Side-chain replacements in a nanobody designed against a tRNA-binding protein

The target was a tRNA-binding protein from Alphaproteobacteria.

Target sequence: MPDFFDIELRVGEIVKAETFAEAKKPAYKLWINFGAALGIKTSSAQITSLYTTQMLIGKLVIAVTNLEPKQVGPFISEVLLLGVDGKNDGDIILIAPDDKADIGNRVH

Starting nanobody, numbered sequentially along the chain: QVQLQESGGGLVQAGGSLRLSCAVSGITVSDAILYWYRQAPGKQRELVAIIFKDGGTYYADSAKGRFTISRDNTKNTVYLQMDNLKPEDTAVYYCNAKVGVDNYWGQGTQVTVSS

Here is the predicted structure of the unmutated complex.
């Protein structure tokens, strides 16, 4: 089992979001900027209840960046966004830095 | 106070070229990640290009091979060179700058590509 420091958690910025029409449950396809070294990574996320695709552009998130990519239908999901449950069933609230953080910074 | 001002848009025939400029004040362009986004009528805003603090670049698939993002640190200005323009490139183009959680947008410049 990995310990906490074996899991890479980093600040990312969503730069593109699309409805994931092929997904069995409502989801978005996301393109997330992790800075020059890691570049742009992809994710599939079931966050459609509280967010529109337009609200997501520019939003900072925290993601796991060191998992093996997963095929999700025709889309590859490379990172996993962190979120917490919201008030209603299916609500996911994304976790983000509280203050200034450079894109790509590692959680520690 | 931070301001981003785009210029260089206009009407151009398909196959032509335009160079967009984004004049930046209030922050130094080398301290920021700089982006070009565009938004066509009835469509969501989409990423075109990124220039990172170290000068590395990223291009959306629609822009690869045709568009070039660059910056001039002495003029504190970011550019988008757009070549071989197509009617589907018609949009308002926005300059965007991010420094940590601070996020700054310009007002946009219209690019119209005719047949």
């Amino acid at each position: 089992m990995p310990d906490f420091f074996d899991i890479e958690l980093r600040v990312g910025e969503i730069v593109k979001a699309e409805t994931f029409a092929e997904a069995k449950k409502p989801a978005y396809k996301l393109w997330i900027n992790f800075g020059a070294a890691l570049g742009i990574k992809t994710s599939s996320a079931q966050i459609t209840s509280l967010y529109t695709t337009q609200m997501l552009i520019g939003k900072l998130v925290i993601a796991v960046t060191n998992l093996e990519p997963k095929q999700v239908g025709p889309f590859i999901s490379e990172v996993l966004l962190l979120g917490v449950d919201g008030k209603n069933d299916g609500d996911i609230i994304l976790i983000a830095p509280d203050d200034k953080a450079d894109i790509g910074n590692r959680v520690h | 106070q931070v301001q981003l001002q785009e210029s260089g848009g206009g009407l151009v025939q398909a196959g032509g070229s335009l160079r967009l400029s984004c004049a930046v004040s209030g922050i130094t362009v080398s301290d920021a990640i700089l982006y070009w986004y565009r938004q066509a009528p009835g469509k969501q805003r989409e990423l075109v290009a990124i220039i990172f603090k170290d000068g590395g670049t990223y291009y959306a698939d629609s822009a690869k091979g045709r568009f070039t993002i660059s910056r001039d640190n002495t003029k504190n200005t970011v550019y988008l060179q757009m070549d071989n323009l197509k009617p589907e490139d018609t949009a308002v183009y926005y300059c965007n700058a991010k420094v940590g959680v601070d996020n700054y947008w310009g007002q946009g410049t219209q690019v119209t590509v005719s047949s």

All structures and binding effects described here were predicted by computation, and none was measured in an experiment.

The first design, F52L, was predicted to be a weaker binder than the starting nanobody, which remained the working design. In the binder's CDR2, F52 had rested against target N33, G35 and A36. Leucine kept the loop residues G35 and A36 but lost N33, and a new contact between binder D54 and target A36 did not compensate. The broad ring probably covered this patch better.

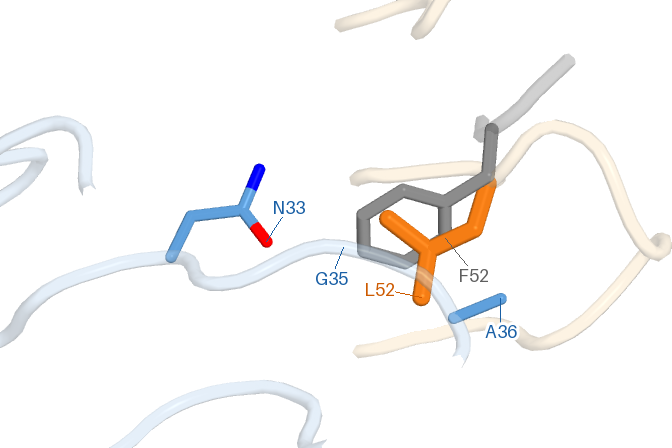
F52L beside target N33, G35 and A36, with the old side chain in gray, the new one in orange and target residues in blue. Throughout, dashed lines are the polar contacts of just the one model drawn; the description keeps to bonds found in a majority of the models.

I33V, in CDR1, brought a large predicted loss of affinity. The isoleucine had packed against target I103, and with valine no reliable bound structure emerged. Valine is only a methylene group smaller, so the fit may have depended on isoleucine's full reach.

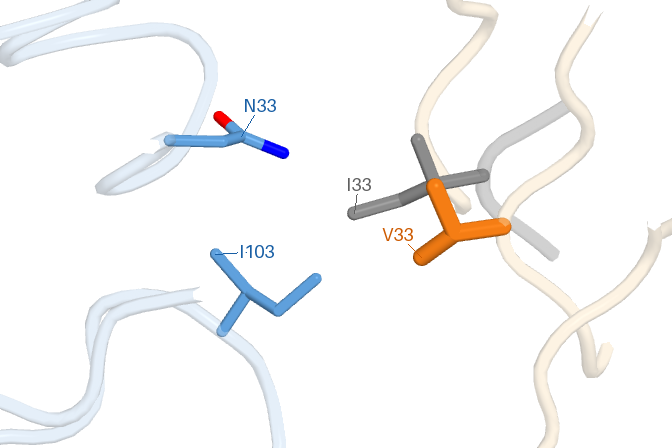
I33V with target N33 and I103.

With I50K, predicted binding went down sharply. I50, in CDR2, had only grazed target V15, N33 and I40, yet the lysine design could not be placed on the target with confidence. A charged group may have been costly in these largely nonpolar surroundings.

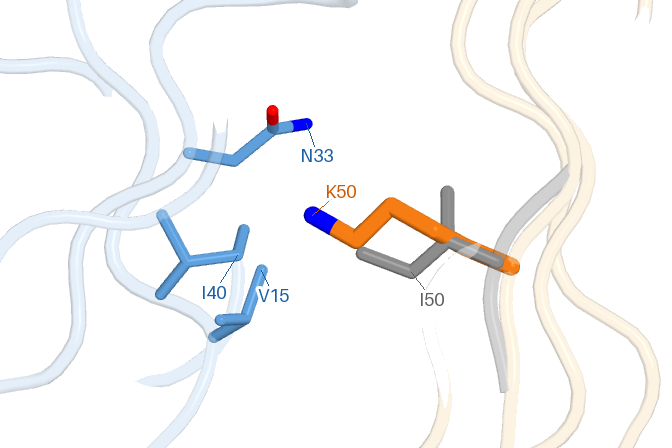
I50K laid onto the earlier pose, near target V15, N33 and I40.

Modelled affinity after K98Y was greatly reduced. From CDR3, K98 had formed a salt bridge with target E13, packed against E13 and I103, and hydrogen-bonded to the backbone of G58. The tyrosine design had no dependable pose. A rigid, neutral ring could not supply the salt bridge and may also have fitted poorly.

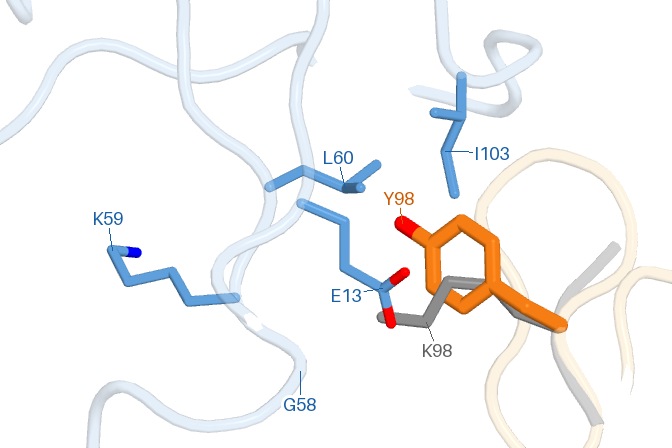
K98Y laid onto the earlier pose, among target E13, G58, K59, L60 and I103.

When Y58V was made in CDR2, predicted recognition of the target continued about unaltered, and the replacement was not kept. Valine packed against target I40 as tyrosine had, but the binder shifted. Binder E46 gained a salt bridge with target K16, and I50 met target N33. Meanwhile, packing was lost between binder I33 and target I103, K98 and target E13, and V101 and target L60. These changes seemed to cancel.

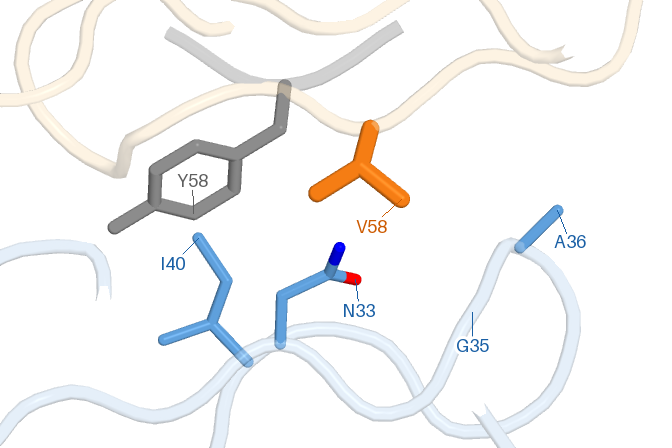
Y58V with target N33, G35, A36 and I40.

Under I33N, computed affinity went down. Where isoleucine had packed against target I103, the binder's new asparagine only brushed that residue and the target's own N33. A polar amide was presumably a poor partner for a hydrocarbon side chain, although the contacts did not explain why it cost less than valine.

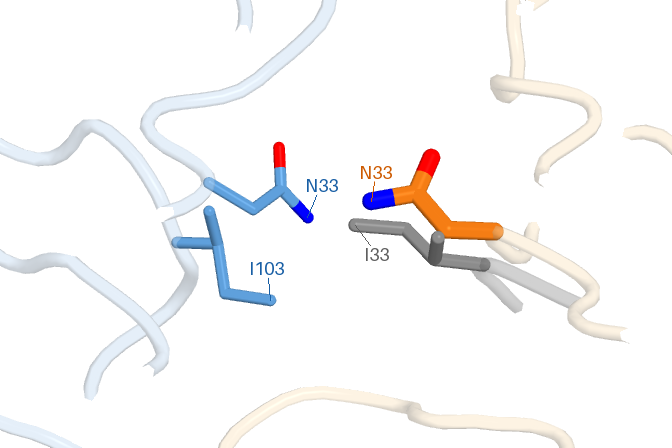
Binder replacement I33N with target N33 and I103.

The I50A design was predicted to be a much weaker binder than the working design. Trimming the side chain that lay lightly against target V15, N33 and I40 left no credible complex. As alanine adds no charge, the result suggested that isoleucine's bulk mattered, perhaps by supporting neighbouring binder residues.

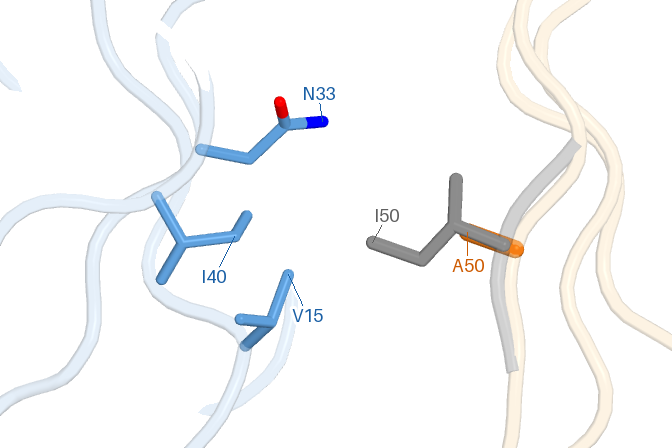
I50A laid onto the earlier pose, near target V15, N33 and I40.

V101R, in CDR3, registered as a predicted loss of affinity. Valine had packed against target L60, D99 and K100, whereas the arginine design's pose was uncertain. Although target aspartates lay nearby, the site may have suited a compact side chain better than a long, charged one.

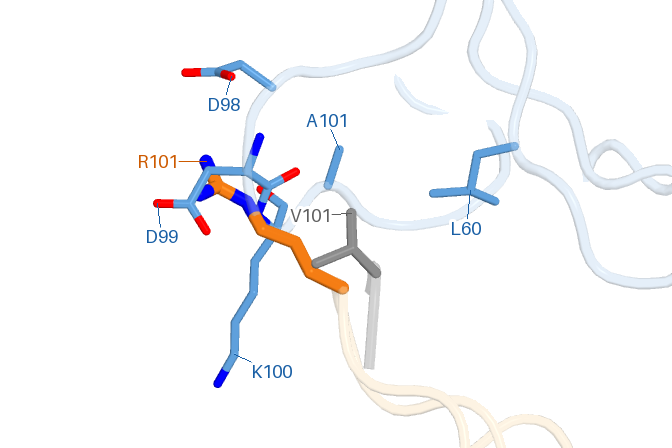
V101R laid onto the earlier pose, near target L60, D98, D99, K100 and A101.

With F52Y, predicted binding went up, and this became the working design. Tyrosine preserved the ring's packing against target N33, G35 and A36 and added a hydrogen bond to N33, the likely source of the gain. The improvement came despite lost contacts: binder I33 with target I103, V101 with target L60, and the K98 hydrogen bond to the target G58 backbone.

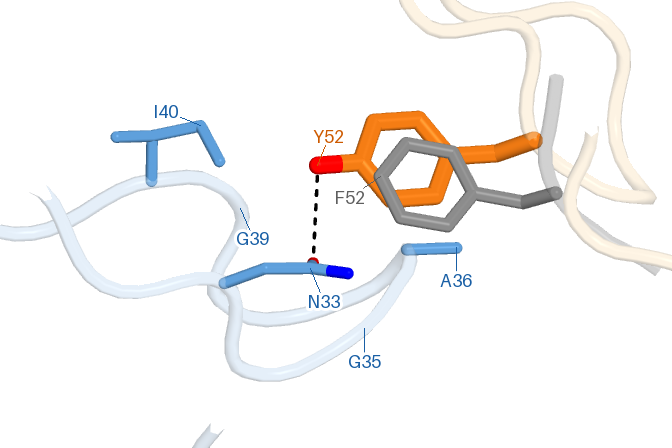
F52Y with target N33, G35, A36, G39 and I40.

Predicted affinity after I50Y was far below that of the new working design. I50 had by then been packing against target I40, and tyrosine gave no trustworthy pose. With lysine and alanine also disfavored, the position appeared to need a nonpolar side chain of about isoleucine's size.

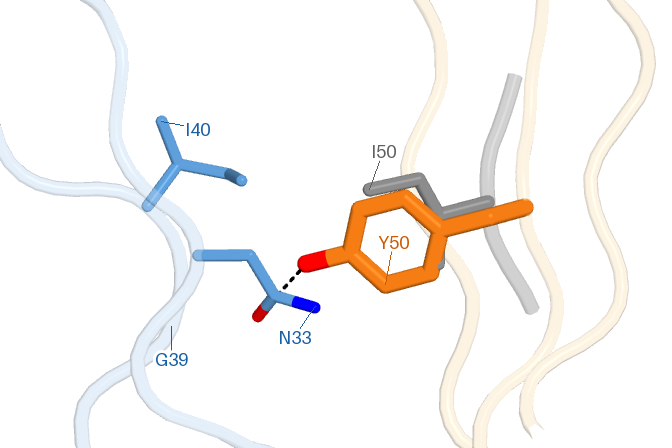
I50Y with target N33, G39 and I40.

Once Y52R was made, modelled recognition deteriorated severely. Y52 had hydrogen-bonded to target N33 while covering N33, G35 and A36, and the arginine design found no convincing placement. Arginine can donate hydrogen bonds, but its flexible, charged chain was probably no substitute for a ring on this uncharged patch.

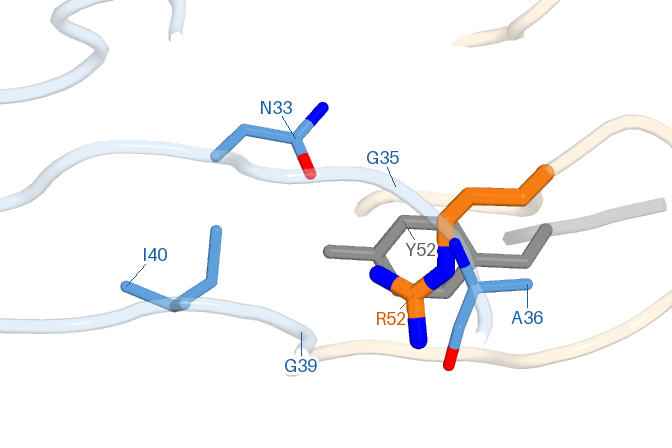
Y52R with target N33, G35, A36, G39 and I40.

Under Y35T, expected affinity fell steeply. In the working design, Y35 of CDR1 packed against target E13 and hydrogen-bonded to both E13 and N33. Threonine made no lasting contact with the target, and a salt bridge gained between binder D102 and target K100 did not make up for it. Threonine's hydroxyl evidently sat too close to the backbone to reach tyrosine's partners.

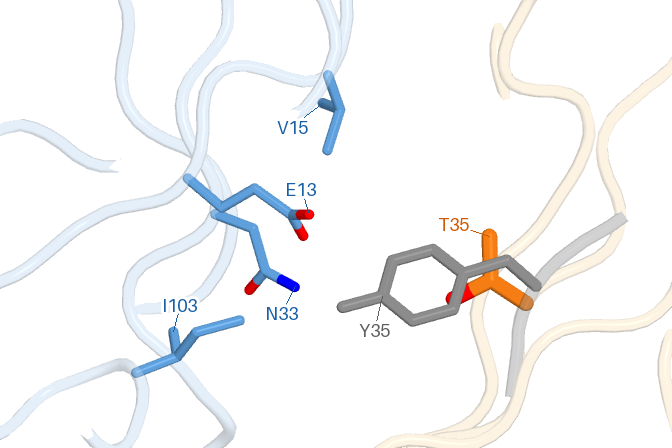
Y35T with target E13, V15, N33 and I103.

The Y58L design was a far weaker binder in the predictions. Leucine retained the contact with target I40 and added G39. Binder I33 regained target I103, K53 formed a salt bridge with target D102, and K98 recovered its hydrogen bond to the target G58 backbone, while V101 lost target A101. These contacts explained neither the decline nor why valine had been tolerated in the starting nanobody.

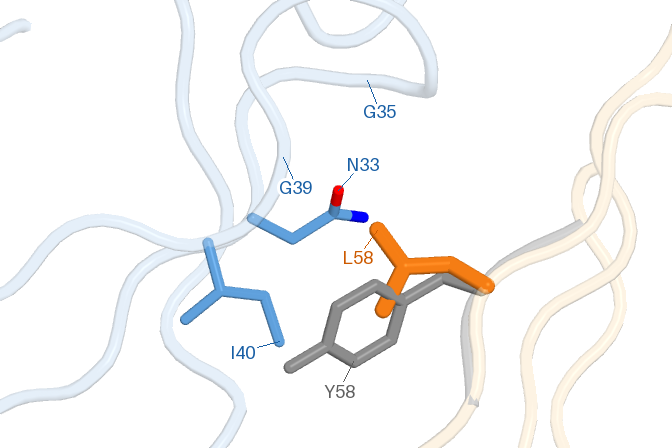
Y58L, with the old binder laid onto the new pose, near target N33, G35, G39 and I40.

Y52I produced a large computed loss of affinity. Isoleucine offered neither a hydrogen-bonding group for target N33 nor a flat face for G35 and A36, and no reliable complex was obtained. Together with leucine and arginine, it pointed to a preference for an aromatic ring here.

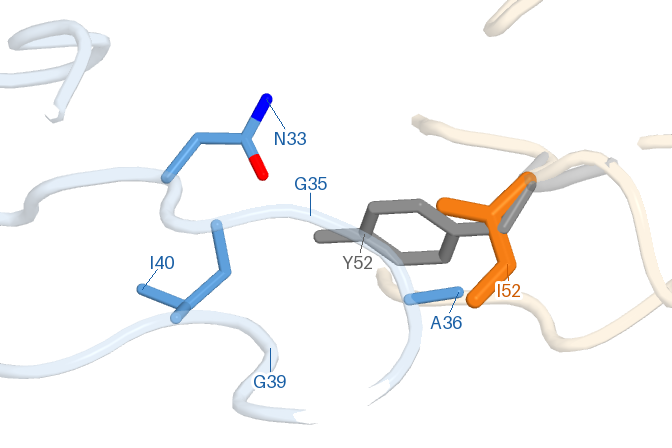
Y52I laid onto the earlier pose, near target N33, G35, A36, G39 and I40.

With Y35I, predicted binding dropped markedly. Isoleucine merely skimmed target N33, giving up tyrosine's packing against E13 and its hydrogen bonds to E13 and N33. Since a small polar residue and an aliphatic one had both fared badly, the site probably required reach and a polar tip together.

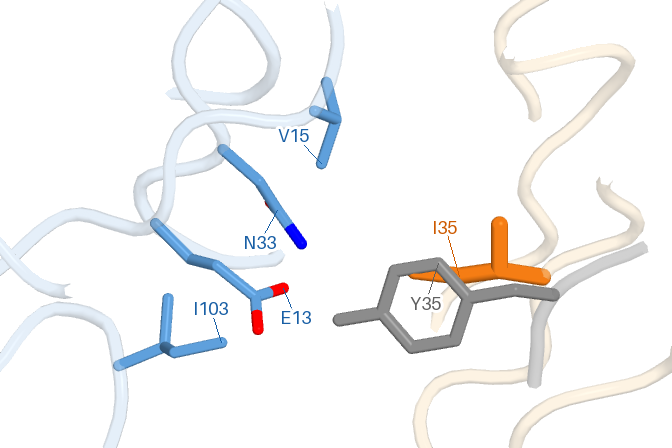
Y35I with target E13, V15, N33 and I103.

Modelled affinity after V101L was reduced. Valine had lain against target K100 and A101, while leucine met L60, D99 and K100. The contacts of binder I33 with target I103, K53 with target D102, and K98 with the target G58 backbone also returned. None of this accounted for the loss, though leucine, like arginine, was larger than valine.

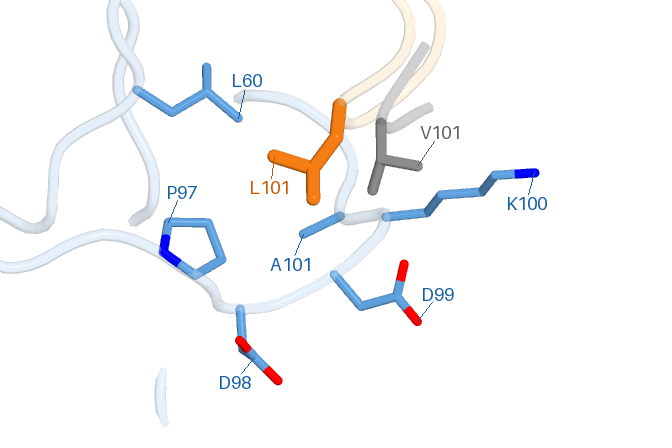
V101L, with the old binder laid onto the new pose, near target L60 and the stretch from P97 to A101.

When K98V was made, predicted recognition worsened. Lysine's packing and salt bridge with target E13 gave way to a nonpolar contact with target I103. As with tyrosine, removing the positive charge opposite the glutamate was a likely cause.

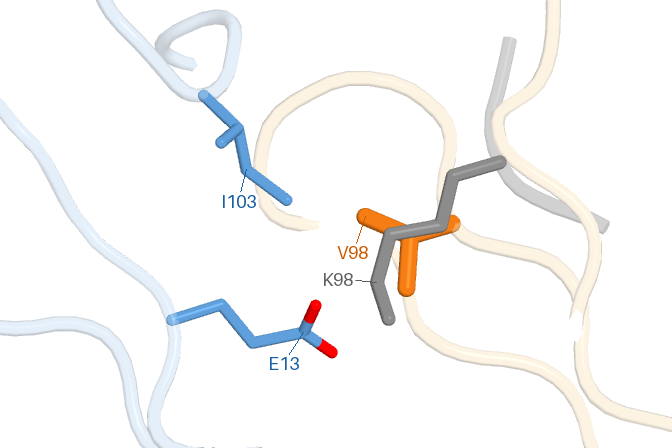
K98V with target E13 and I103.

Under K98R, predicted affinity rose greatly, and the replacement joined F52Y in the working design. Arginine kept the packing and salt bridge with target E13, added packing against L60 and I103, and restored the hydrogen bond to the G58 backbone. Its longer side chain and broad guanidinium group plausibly let it serve these partners at once. Elsewhere, binder I33 regained target I103, K53 paired with target D102, and V101 regained target L60, although V101 lost target K100 and Y35 lost its hydrogen bond to target N33.

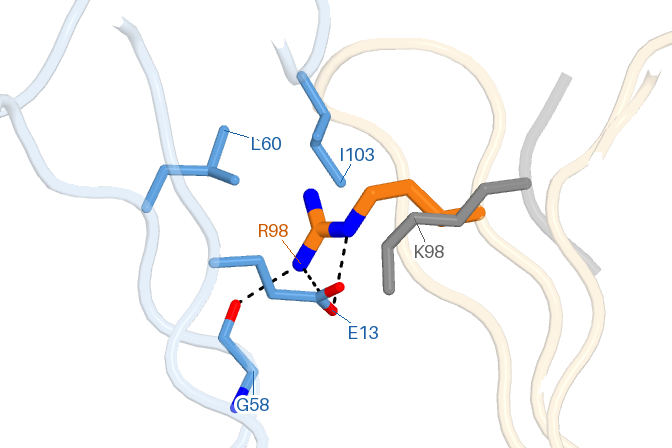
K98R with target E13, G58, L60 and I103.

The I50S design was predicted to bind much more weakly than this working design. Isoleucine had touched target N33 and I40 only lightly, and serine held no persistent contact. Binder Y35 gained packing against target V15 and a hydrogen bond to target N33, without offsetting the loss. Again, isoleucine seemed to matter more for the space it filled than its sparse contacts implied.

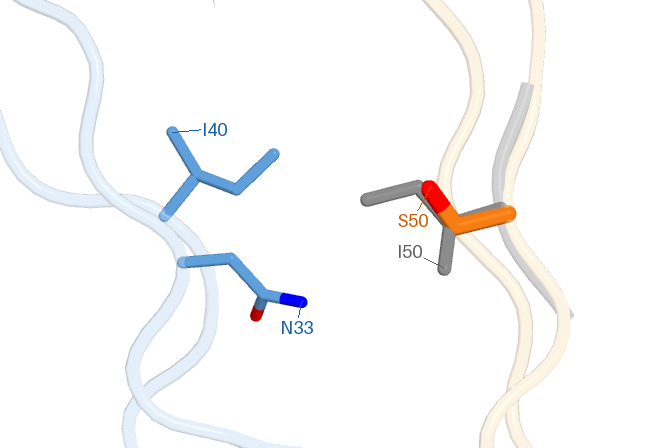
I50S with target N33 and I40.

The best design overall carried F52Y and K98R. It was predicted to bind far better than the starting nanobody, with a confidently modelled interface.

Final sequence: QVQLQESGGGLVQAGGSLRLSCAVSGITVSDAILYWYRQAPGKQRELVAIIYKDGGTYYADSAKGRFTISRDNTKNTVYLQMDNLKPEDTAVYYCNARVGVDNYWGQGTQVTVSS

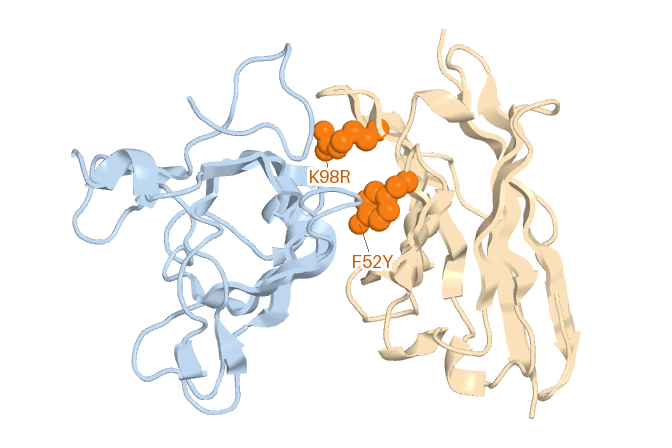
The final complex, with the target in pale blue, the binder in pale orange and the side chains that differ from the start as orange spheres.

For this target, the predictions favored a binder that met E13 with both a positive charge and a tyrosine. Arginine at binder position 98 supplied the charge while reaching target G58, L60 and I103, and Y35 supplied packing and a hydrogen bond. Position 52 called for an aromatic ring over target G35 and A36, preferably with a hydroxyl for target N33. Around these, the predictions favored isoleucine at 33 against target I103, isoleucine at 50 near target I40, and compact valine at 101 against target L60 and D99. Y58 also rested on target I40, where valine was tolerated with a shifted pose but leucine was not. Binder Y37 on target I57, L47 on target V15 and the K53 salt bridge to target D102 completed the interface but were never varied.

The predictions disfavored neutral residues at 98, short side chains at 35, nonaromatic ones at 52, smaller or polar ones at 33 and larger ones at 101. They also disfavored every replacement tried at 50, where light contact with the target had not meant freedom to change the residue.